A methionine on a loop of the target, an ASCH domain-containing protein from Chlamydomonadales, lay where the CDR loops of a nanobody converged. Next to it began a helix offering proline, threonine, tyrosine and leucine side chains. All structures here were computed models, and all binding outcomes were predictions drawn from them rather than measurements.

Target sequence: MSEPSTTEGAAAAPPAPGGAAPRPPLFRDSSLMPTYLELIRSGAKTVEGRIRAGKWADVIPGDTFRFVSTTDAGVSVCCRATSVRQYDSFRAMLEGEGLQACLPGVSEVAQGVEVYRSIPGYREREAAEGVVAVGLQLLPPQEEEEGQEEQ

Starting nanobody sequence: DVQLVESGGGLVQPGGSLRLSCAASGFTVIFTVLGWFRQAPGKEREFIGAIFIYGGKAYYADSEQGRFTISRDNSKNTLYLQMNSLRPEDTAVYYCAKFRPSPDVKLEASSVDYWGQGTLVTVSS

Co-folded model of the target and the binder:
């Protein structure tokens, strides 16, 4: 049984499994609808919130993500995870990370909570699995190479 | 509760134009995506295009040939489909759709969580 943390505001990044050294950072692919991708590219959205499951349960600072547009496979943004925090709920996440950092353009926390809870199954999974907030640092455009080009 | 009610379908001659409307209610989040699909007799539902409530940008299926324009009126929560240069093969039931608000949802029928009842468009002389 996973042990959801009951912390107000924020929780530290997940620790390495007992006794093991932290893994090297990984490169991950994901997809985003164009509006969210544009908000990341503009710098308005700096935190990605997800149910703490699958690859999102295993994220550590330093991991990189390529978010590919769901409507145009040739459009993407690359980000580095700068922080990983766990919360018991999307409300706690939005209050702890800041509503605008997670969901730019949403004016009330309750509306933001409803964005996540309207996703099928998320209301139940939020309670069972908790949520993770991943801080994002936009990387230079590196469409053809893993997002590591410097100049 | 989400409700989507299409209107504006009917009989139109080839080369004609028609504007469909979808009255949408029961949702309040700005990350809502609304779209149009159609289903010709004997075929699967086909994605036409969608519009994000935030920012108002429309996205069209790769097969779309520029004859259709999606727009909306935020003050009325109404989605429009302007169809020009209509052809007999455009005959179909046209559906308004609301997509799941997930950040990674794809614009396809399996990502729709609410469908309208549909409005019939017949293109015939």
């Amino acid at each position: 049984m996973s042990e959801p943390s009951t912390t107000e505001g924020a929780a530290a990044a997940p620790p390495a499994p007992g006794g093991a050294a932290p893994r090297p950072p990984l490169f991950r692919d994901s997809s985003l609808m164009p509006t969210y991708l544009e908000l990341i590219r503009s710098g308005a959205k700096t935190v990605e919130g997800r149910i703490r499951a699958g690859k999102w349960a295993d994220v550590i600072p330093g991991d990189t993500f390529r978010f590919v547009s769901t409507t145009d496979a040739g459009v993407s943004v690359c980000c580095r995870a700068t922080s990983v925090r766990q919360y018991d709920s999307f409300r706690a996440m939005l209050e702890g990370e800041g509503l605008q950092a997670c969901l730019p353009g949403v004016s009330e926390v309750a509306q933001g909570v409803e964005v996540y809870r309207s996703i099928p199954g998320y209301r139940e999974r939020e309670a069972a699995e908790g949520v993770v907030a991943v801080g994002l640092q936009l990387l230079p455009p590196q469409e053809e190479e893993e997002g590591q080009e410097e100049q | 509760d989400v409700q989507l009610v299409e209107s504006g379908g009917g009989l139109v001659q080839p080369g004609g134009s028609l504007r469909l409307s979808c009255a949408a209610s029961g949702f309040t989040v700005i990350f809502t995506v609304l779209g149009w699909f159609r289903q010709a007799p004997g075929k699967e539902r086909e994605f036409i295009g969608a519009i994000f409530i935030y920012g108002g940008k429309a996205y069209y299926a790769d097969s779309e040939q520029g004859r259709f324009t999606i727009s909306r009126d935020n003050s009325k929560n109404t989605l429009y489909l302007q169809m020009n240069s209509l052809r007999p093969e455009d005959t179909a039931v046209y559906y308004c759709a609301k997509f799941r608000p997930s950040p990674d949802v794809k614009l396809e029928a399996s990502s729709v969580d609410y469908w309208g009842q549909g409005t019939l468009v017949t293109v015939s002389s």

Residues were numbered sequentially along each chain, without an antibody scheme. The starting nanobody served as the first baseline.

## Round 1: Pro103 to Ile

Mutating the binder's Pro103 to Ile gave looser predicted binding. This CDR3 proline had rested against target Tyr36 and shared a backbone hydrogen bond with target Met33. The variant could not be placed reliably; isoleucine's branching near the backbone may have disturbed that pairing.

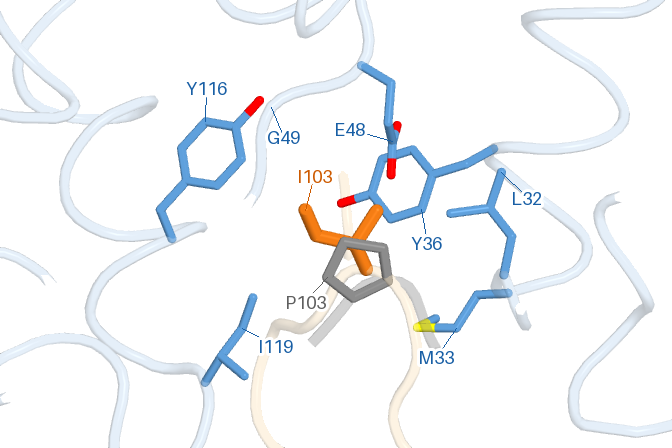
Pro103 to Ile near target Met33 and Tyr36, with the old side chain gray, the new one orange and target residues blue. Only one of the repeated predictions is pictured each time, with dashes for its possible hydrogen bonds; the text counts only contacts that most of the models share.

## Round 2: Ser102 to Ile

The Ser102 to Ile variant, modelled with the target, seemed a weaker binder. The CDR3 serine had touched target Ile119. Although isoleucine offered a hydrophobic partner, no dependable pose emerged, suggesting that the loop needed a small or polar residue here.

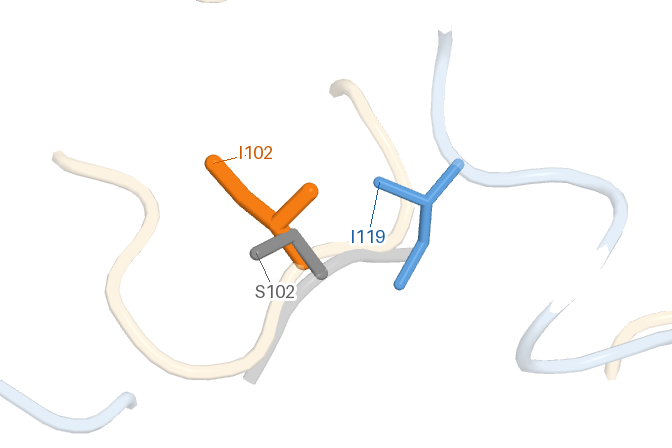
Ser102 to Ile beside target Ile119.

## Round 3: Phe52 to Asn

The Phe52 to Asn variant's predicted affinity sank below the baseline. The CDR2 ring had covered target Met33, Pro34 and Thr35. Asparagine, smaller and polar, probably matched this largely nonpolar patch poorly, and the binder's placement became uncertain.

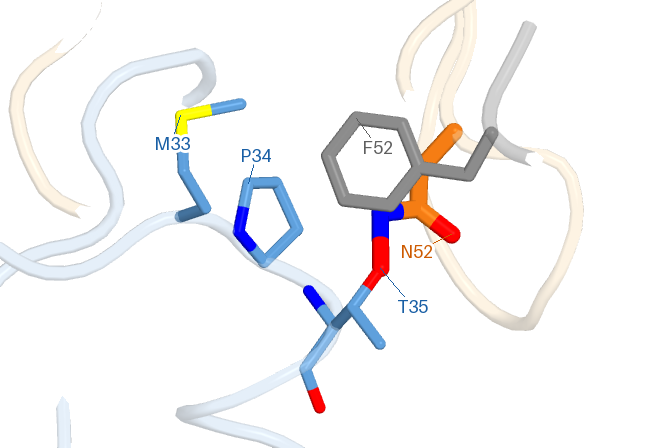
Phe52 to Asn beside target Met33, Pro34 and Thr35.

## Round 4: Tyr59 to Leu

With Tyr59 to Leu, the nanobody was predicted to rank below the baseline. The CDR2 tyrosine had lain against target Pro34 and Thr71, whereas leucine yielded no trustworthy complex. A flat ring may have fitted there better than a branched chain.

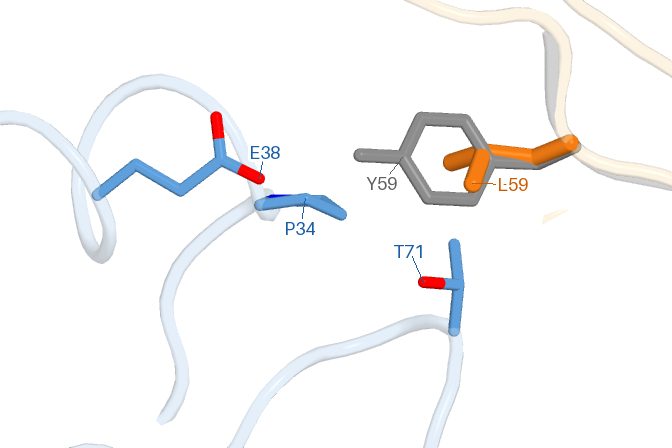
Tyr59 to Leu, laid onto the earlier design's pose, near target Pro34, Glu38 and Thr71.

## Round 5: Phe52 to Tyr

Changing Phe52 to Tyr made the modelled binder stick less tightly. The mutation added only a hydroxyl to the ring facing target Met33, Pro34 and Thr35, yet left the pose unresolved. Together with the asparagine result, this suggested that polarity was unwelcome here.

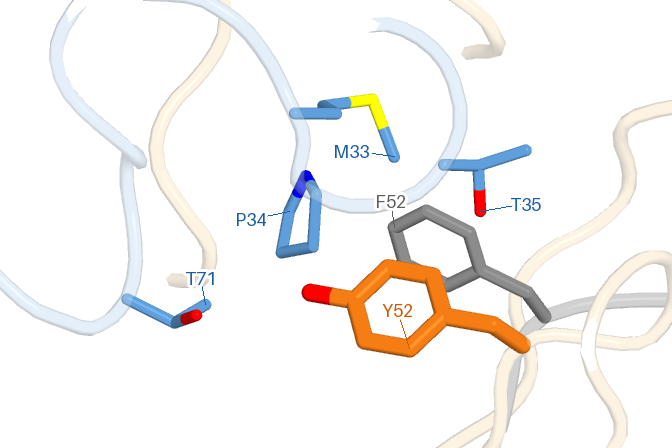
Phe52 to Tyr among target Met33, Pro34, Thr35 and Thr71.

## Round 6: Gly55 to Leu

Mutating Gly55 to Leu produced far tighter predicted binding. The CDR2 glycine had made no lasting contact, but leucine reached Pro34, Thr35 and Glu38 on the target helix, plausibly burying their exposed carbon atoms. Binder Phe52 shifted from target Thr35 to Thr71, while binder Val29 and Val33 eased away from target Val115 and Met33, respectively. This variant became the baseline.

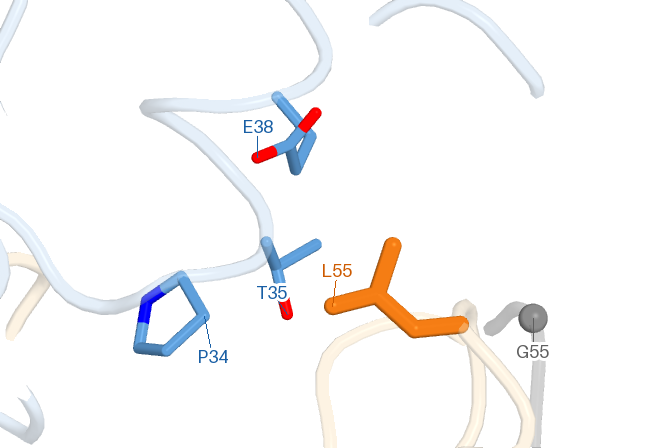
Gly55 to Leu beside target Pro34, Thr35 and Glu38.

## Round 7: Val33 to Thr

In the modelled complex, the binder's Val33 to Thr mutation appeared to weaken binding greatly. The CDR1 valine had only grazed target Met33, too little to explain why the variant lacked a reliable pose. Threonine's hydroxyl might have unsettled the nanobody's own packing.

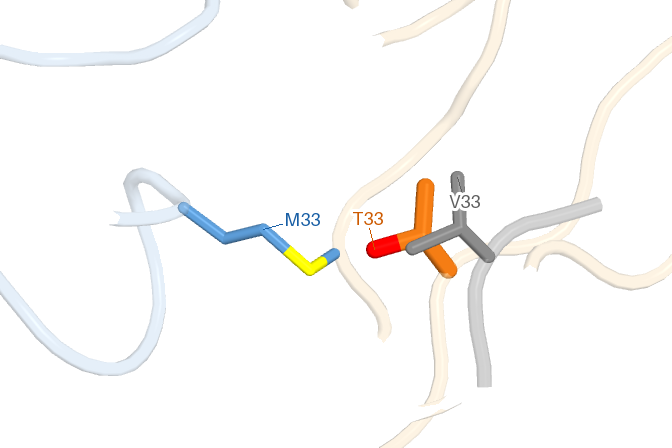
Binder Val33 to Thr beside target Met33.

## Round 8: Asp104 to Leu

The Asp104 to Leu variant's computed affinity fell far below the baseline. The CDR3 aspartate had sat against target Ser31; leucine merely brushed target Ser31, Leu32, Arg50, Thr70 and Tyr122. These mostly polar surroundings, including a positive arginine, probably suited a small acidic residue better.

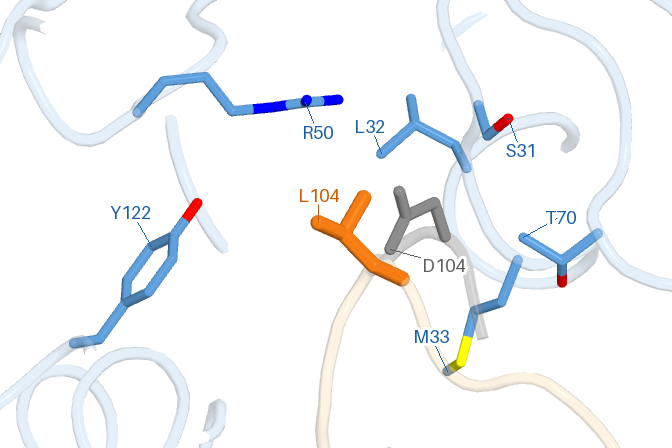
Asp104 to Leu among target Ser31, Arg50, Thr70 and Tyr122.

## Round 9: Leu55 to Tyr

With Leu55 to Tyr, the binder ranked far below the baseline in predicted binding. Leucine's fit against target Pro34, Thr35 and Glu38 gave way to an uncertain pose. The long, rigid phenol may have been too bulky for this helix face.

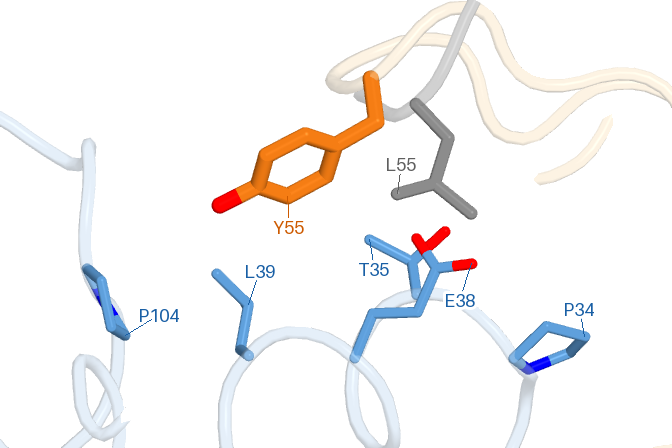
Leu55 to Tyr near target Pro34, Thr35, Glu38 and Leu39.

## Round 10: Tyr59 to Gly and Asp104 to Tyr

Together, Tyr59 to Gly and Asp104 to Tyr were predicted to make the binder hold much less tightly. Glycine gave up the contacts with target Pro34 and Thr71. Tyr104 hydrogen-bonded to target Arg50 and leaned on it and Ile119, but binder Val105 lost its backbone hydrogen bond to target Thr70. The new contacts apparently failed to offset the losses, though neither mutation could be blamed alone.

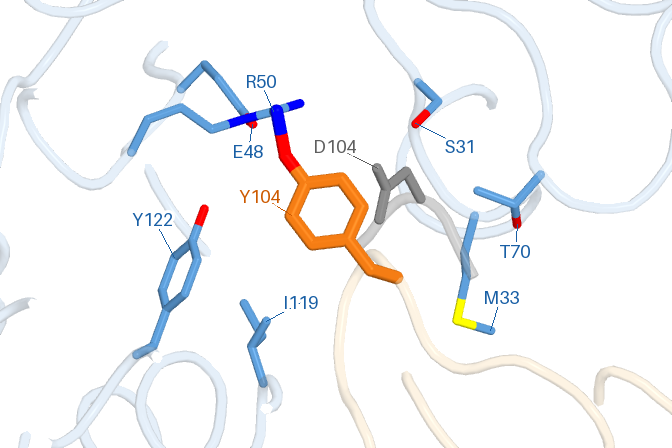
Asp104 to Tyr among target Ser31, Arg50, Thr70 and Ile119.

## Round 11: Val33 to Met

Changing the binder's Val33 to Met led to far looser predicted binding. Valine had scarcely reached target Met33, and the longer side chain produced no credible complex. Alongside the threonine result, this pointed to a need for both compactness and nonpolar character.

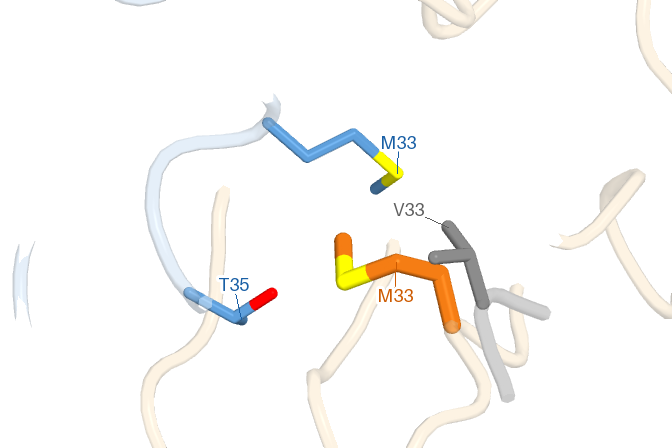
Binder Val33 to Met near target Met33 and Thr35.

## Round 12: Leu107 to Asp

Modelled against the target, the Leu107 to Asp variant looked a much weaker binder. The CDR3 leucine had covered target Thr71, and with aspartate the pose was unsettled. Burying a charge in place of a hydrophobic contact was probably costly.

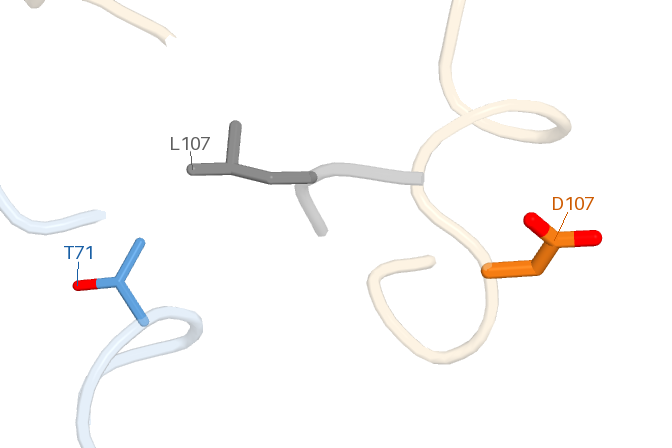
Leu107 to Asp, laid onto the earlier design's pose, beside target Thr71.

## Round 13: Lys106 to Pro

The Lys106 to Pro variant's expected affinity dropped far below the baseline. Lysine had only skimmed target Thr70, and proline made no stable contact. However, neighbouring binder Val105 lost both its packing against target Met33 and its backbone hydrogen bond to Thr70, suggesting that proline's constrained backbone distorted CDR3.

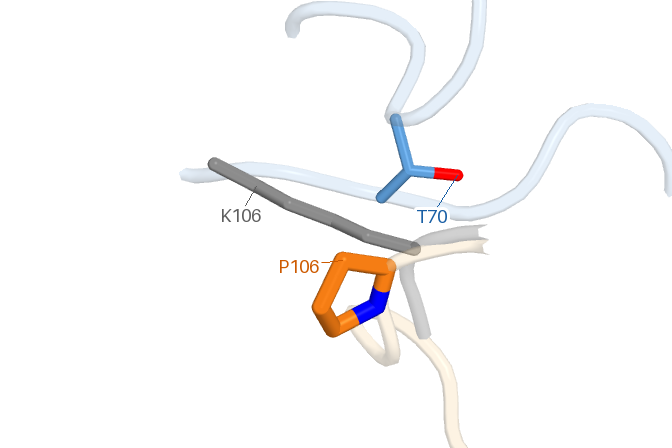
Lys106 to Pro beside target Thr70.

## Round 14: Leu55 to His

With Leu55 to His, the predictions placed the binder far below the baseline. No reliable arrangement replaced leucine's contacts with target Pro34, Thr35 and Glu38. Like tyrosine, histidine brought a flat, polar ring where an aliphatic chain seemed to fit better.

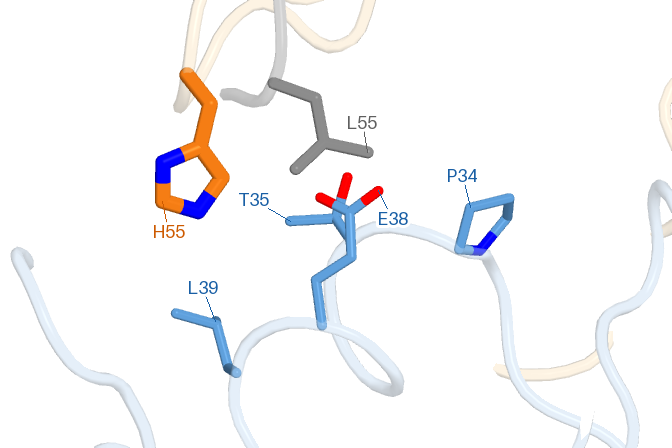
Leu55 to His near target Pro34, Thr35, Glu38 and Leu39.

## Round 15: Phe31 to Tyr

Mutating Phe31 to Tyr made the modelled binder stick more tightly. The CDR1 ring stayed among target Thr35, Tyr36, Leu39, Leu103 and Val106, left Val115, and gained a hydrogen bond to the backbone of target Pro104. That partner probably compensated for bringing a hydroxyl into a hydrophobic pocket. Tyr31 joined Leu55 in the baseline.

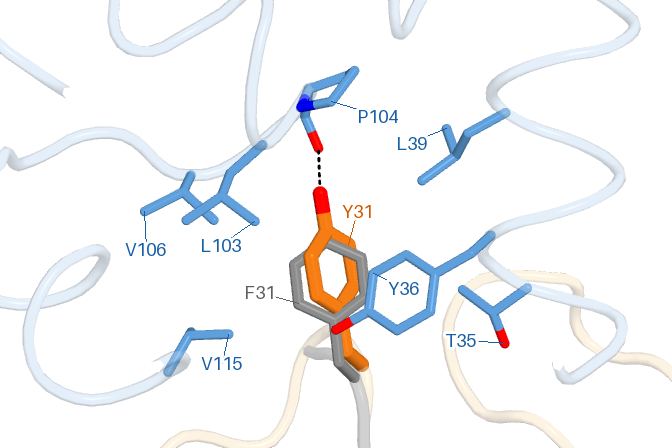
Phe31 to Tyr among target Tyr36, Leu39, Leu103 and Pro104.

## Round 16: Tyr59 to His and Pro103 to Phe

Introducing Tyr59 to His and Pro103 to Phe gave tighter predicted binding, and both were kept. His59 retained target Thr71 but released Pro34. Phe103 preserved the backbone hydrogen bond with target Met33 and the contacts with Tyr36 and Ile119, while extending to target Arg50, Tyr116 and Tyr122. Filling this aromatic pocket may have helped, but neither mutation was tested alone.

Elsewhere, binder Tyr54 traded target Thr35 for Gly105, binder Pro101 gained target Ile119, and binder Tyr31 lost target Val106.

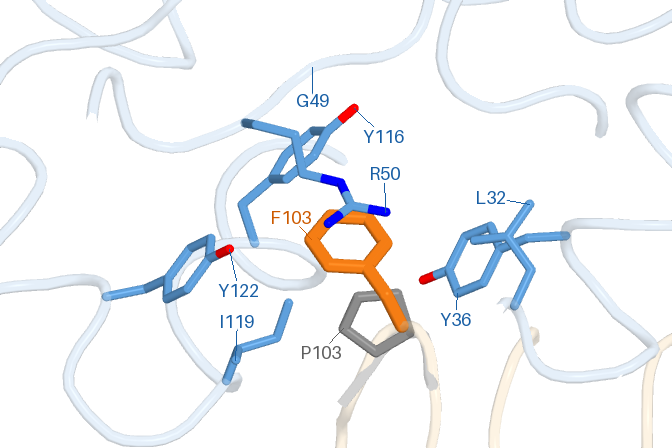
Pro103 to Phe among target Tyr36, Arg50, Tyr116, Ile119 and Tyr122.

## What the target favored

The best design, from round 16, carried Phe31 to Tyr, Gly55 to Leu, Tyr59 to His and Pro103 to Phe. Its predicted binding far exceeded the starting nanobody's, and its interface was modelled with confidence.

Final nanobody sequence: DVQLVESGGGLVQPGGSLRLSCAASGFTVIYTVLGWFRQAPGKEREFIGAIFIYLGKAHYADSEQGRFTISRDNSKNTLYLQMNSLRPEDTAVYYCAKFRPSFDVKLEASSVDYWGQGTLVTVSS

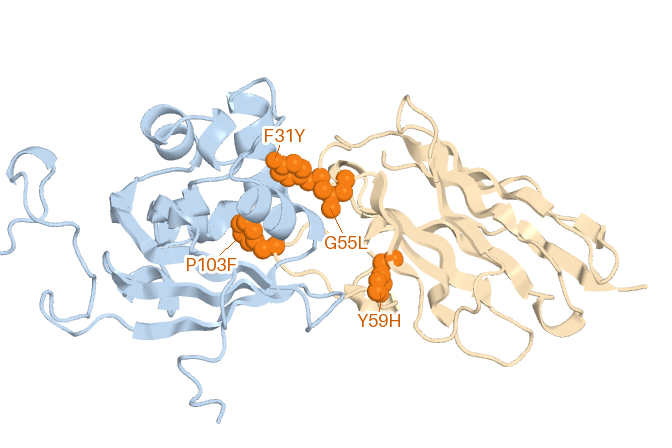
The final complex, with the target pale blue, the binder pale orange and side chains differing from the start as orange spheres.

The predictions favored nonpolar cover over target Met33 and the adjoining helix, supplied by the binder's compact Val33, aromatic Phe52 and aliphatic Leu55. Binder rings at 31 and 103 flanked target Tyr36, with a hydroxyl preferred at 31, where the target backbone offered a partner. A ring at binder position 59 and leucine at 107 covered target Thr71, while backbone hydrogen bonds from binder 103 and 105 tied CDR3 to target Met33 and Thr70.

In the binder, the predictions disfavored added polarity at 33 or 52, a longer chain at 33, polar rings at 55, leucine at 59, isoleucine at 103, proline at 106 and an acid at 107. They also favored keeping the small, polar Ser102 and Asp104 over bulkier hydrophobic replacements.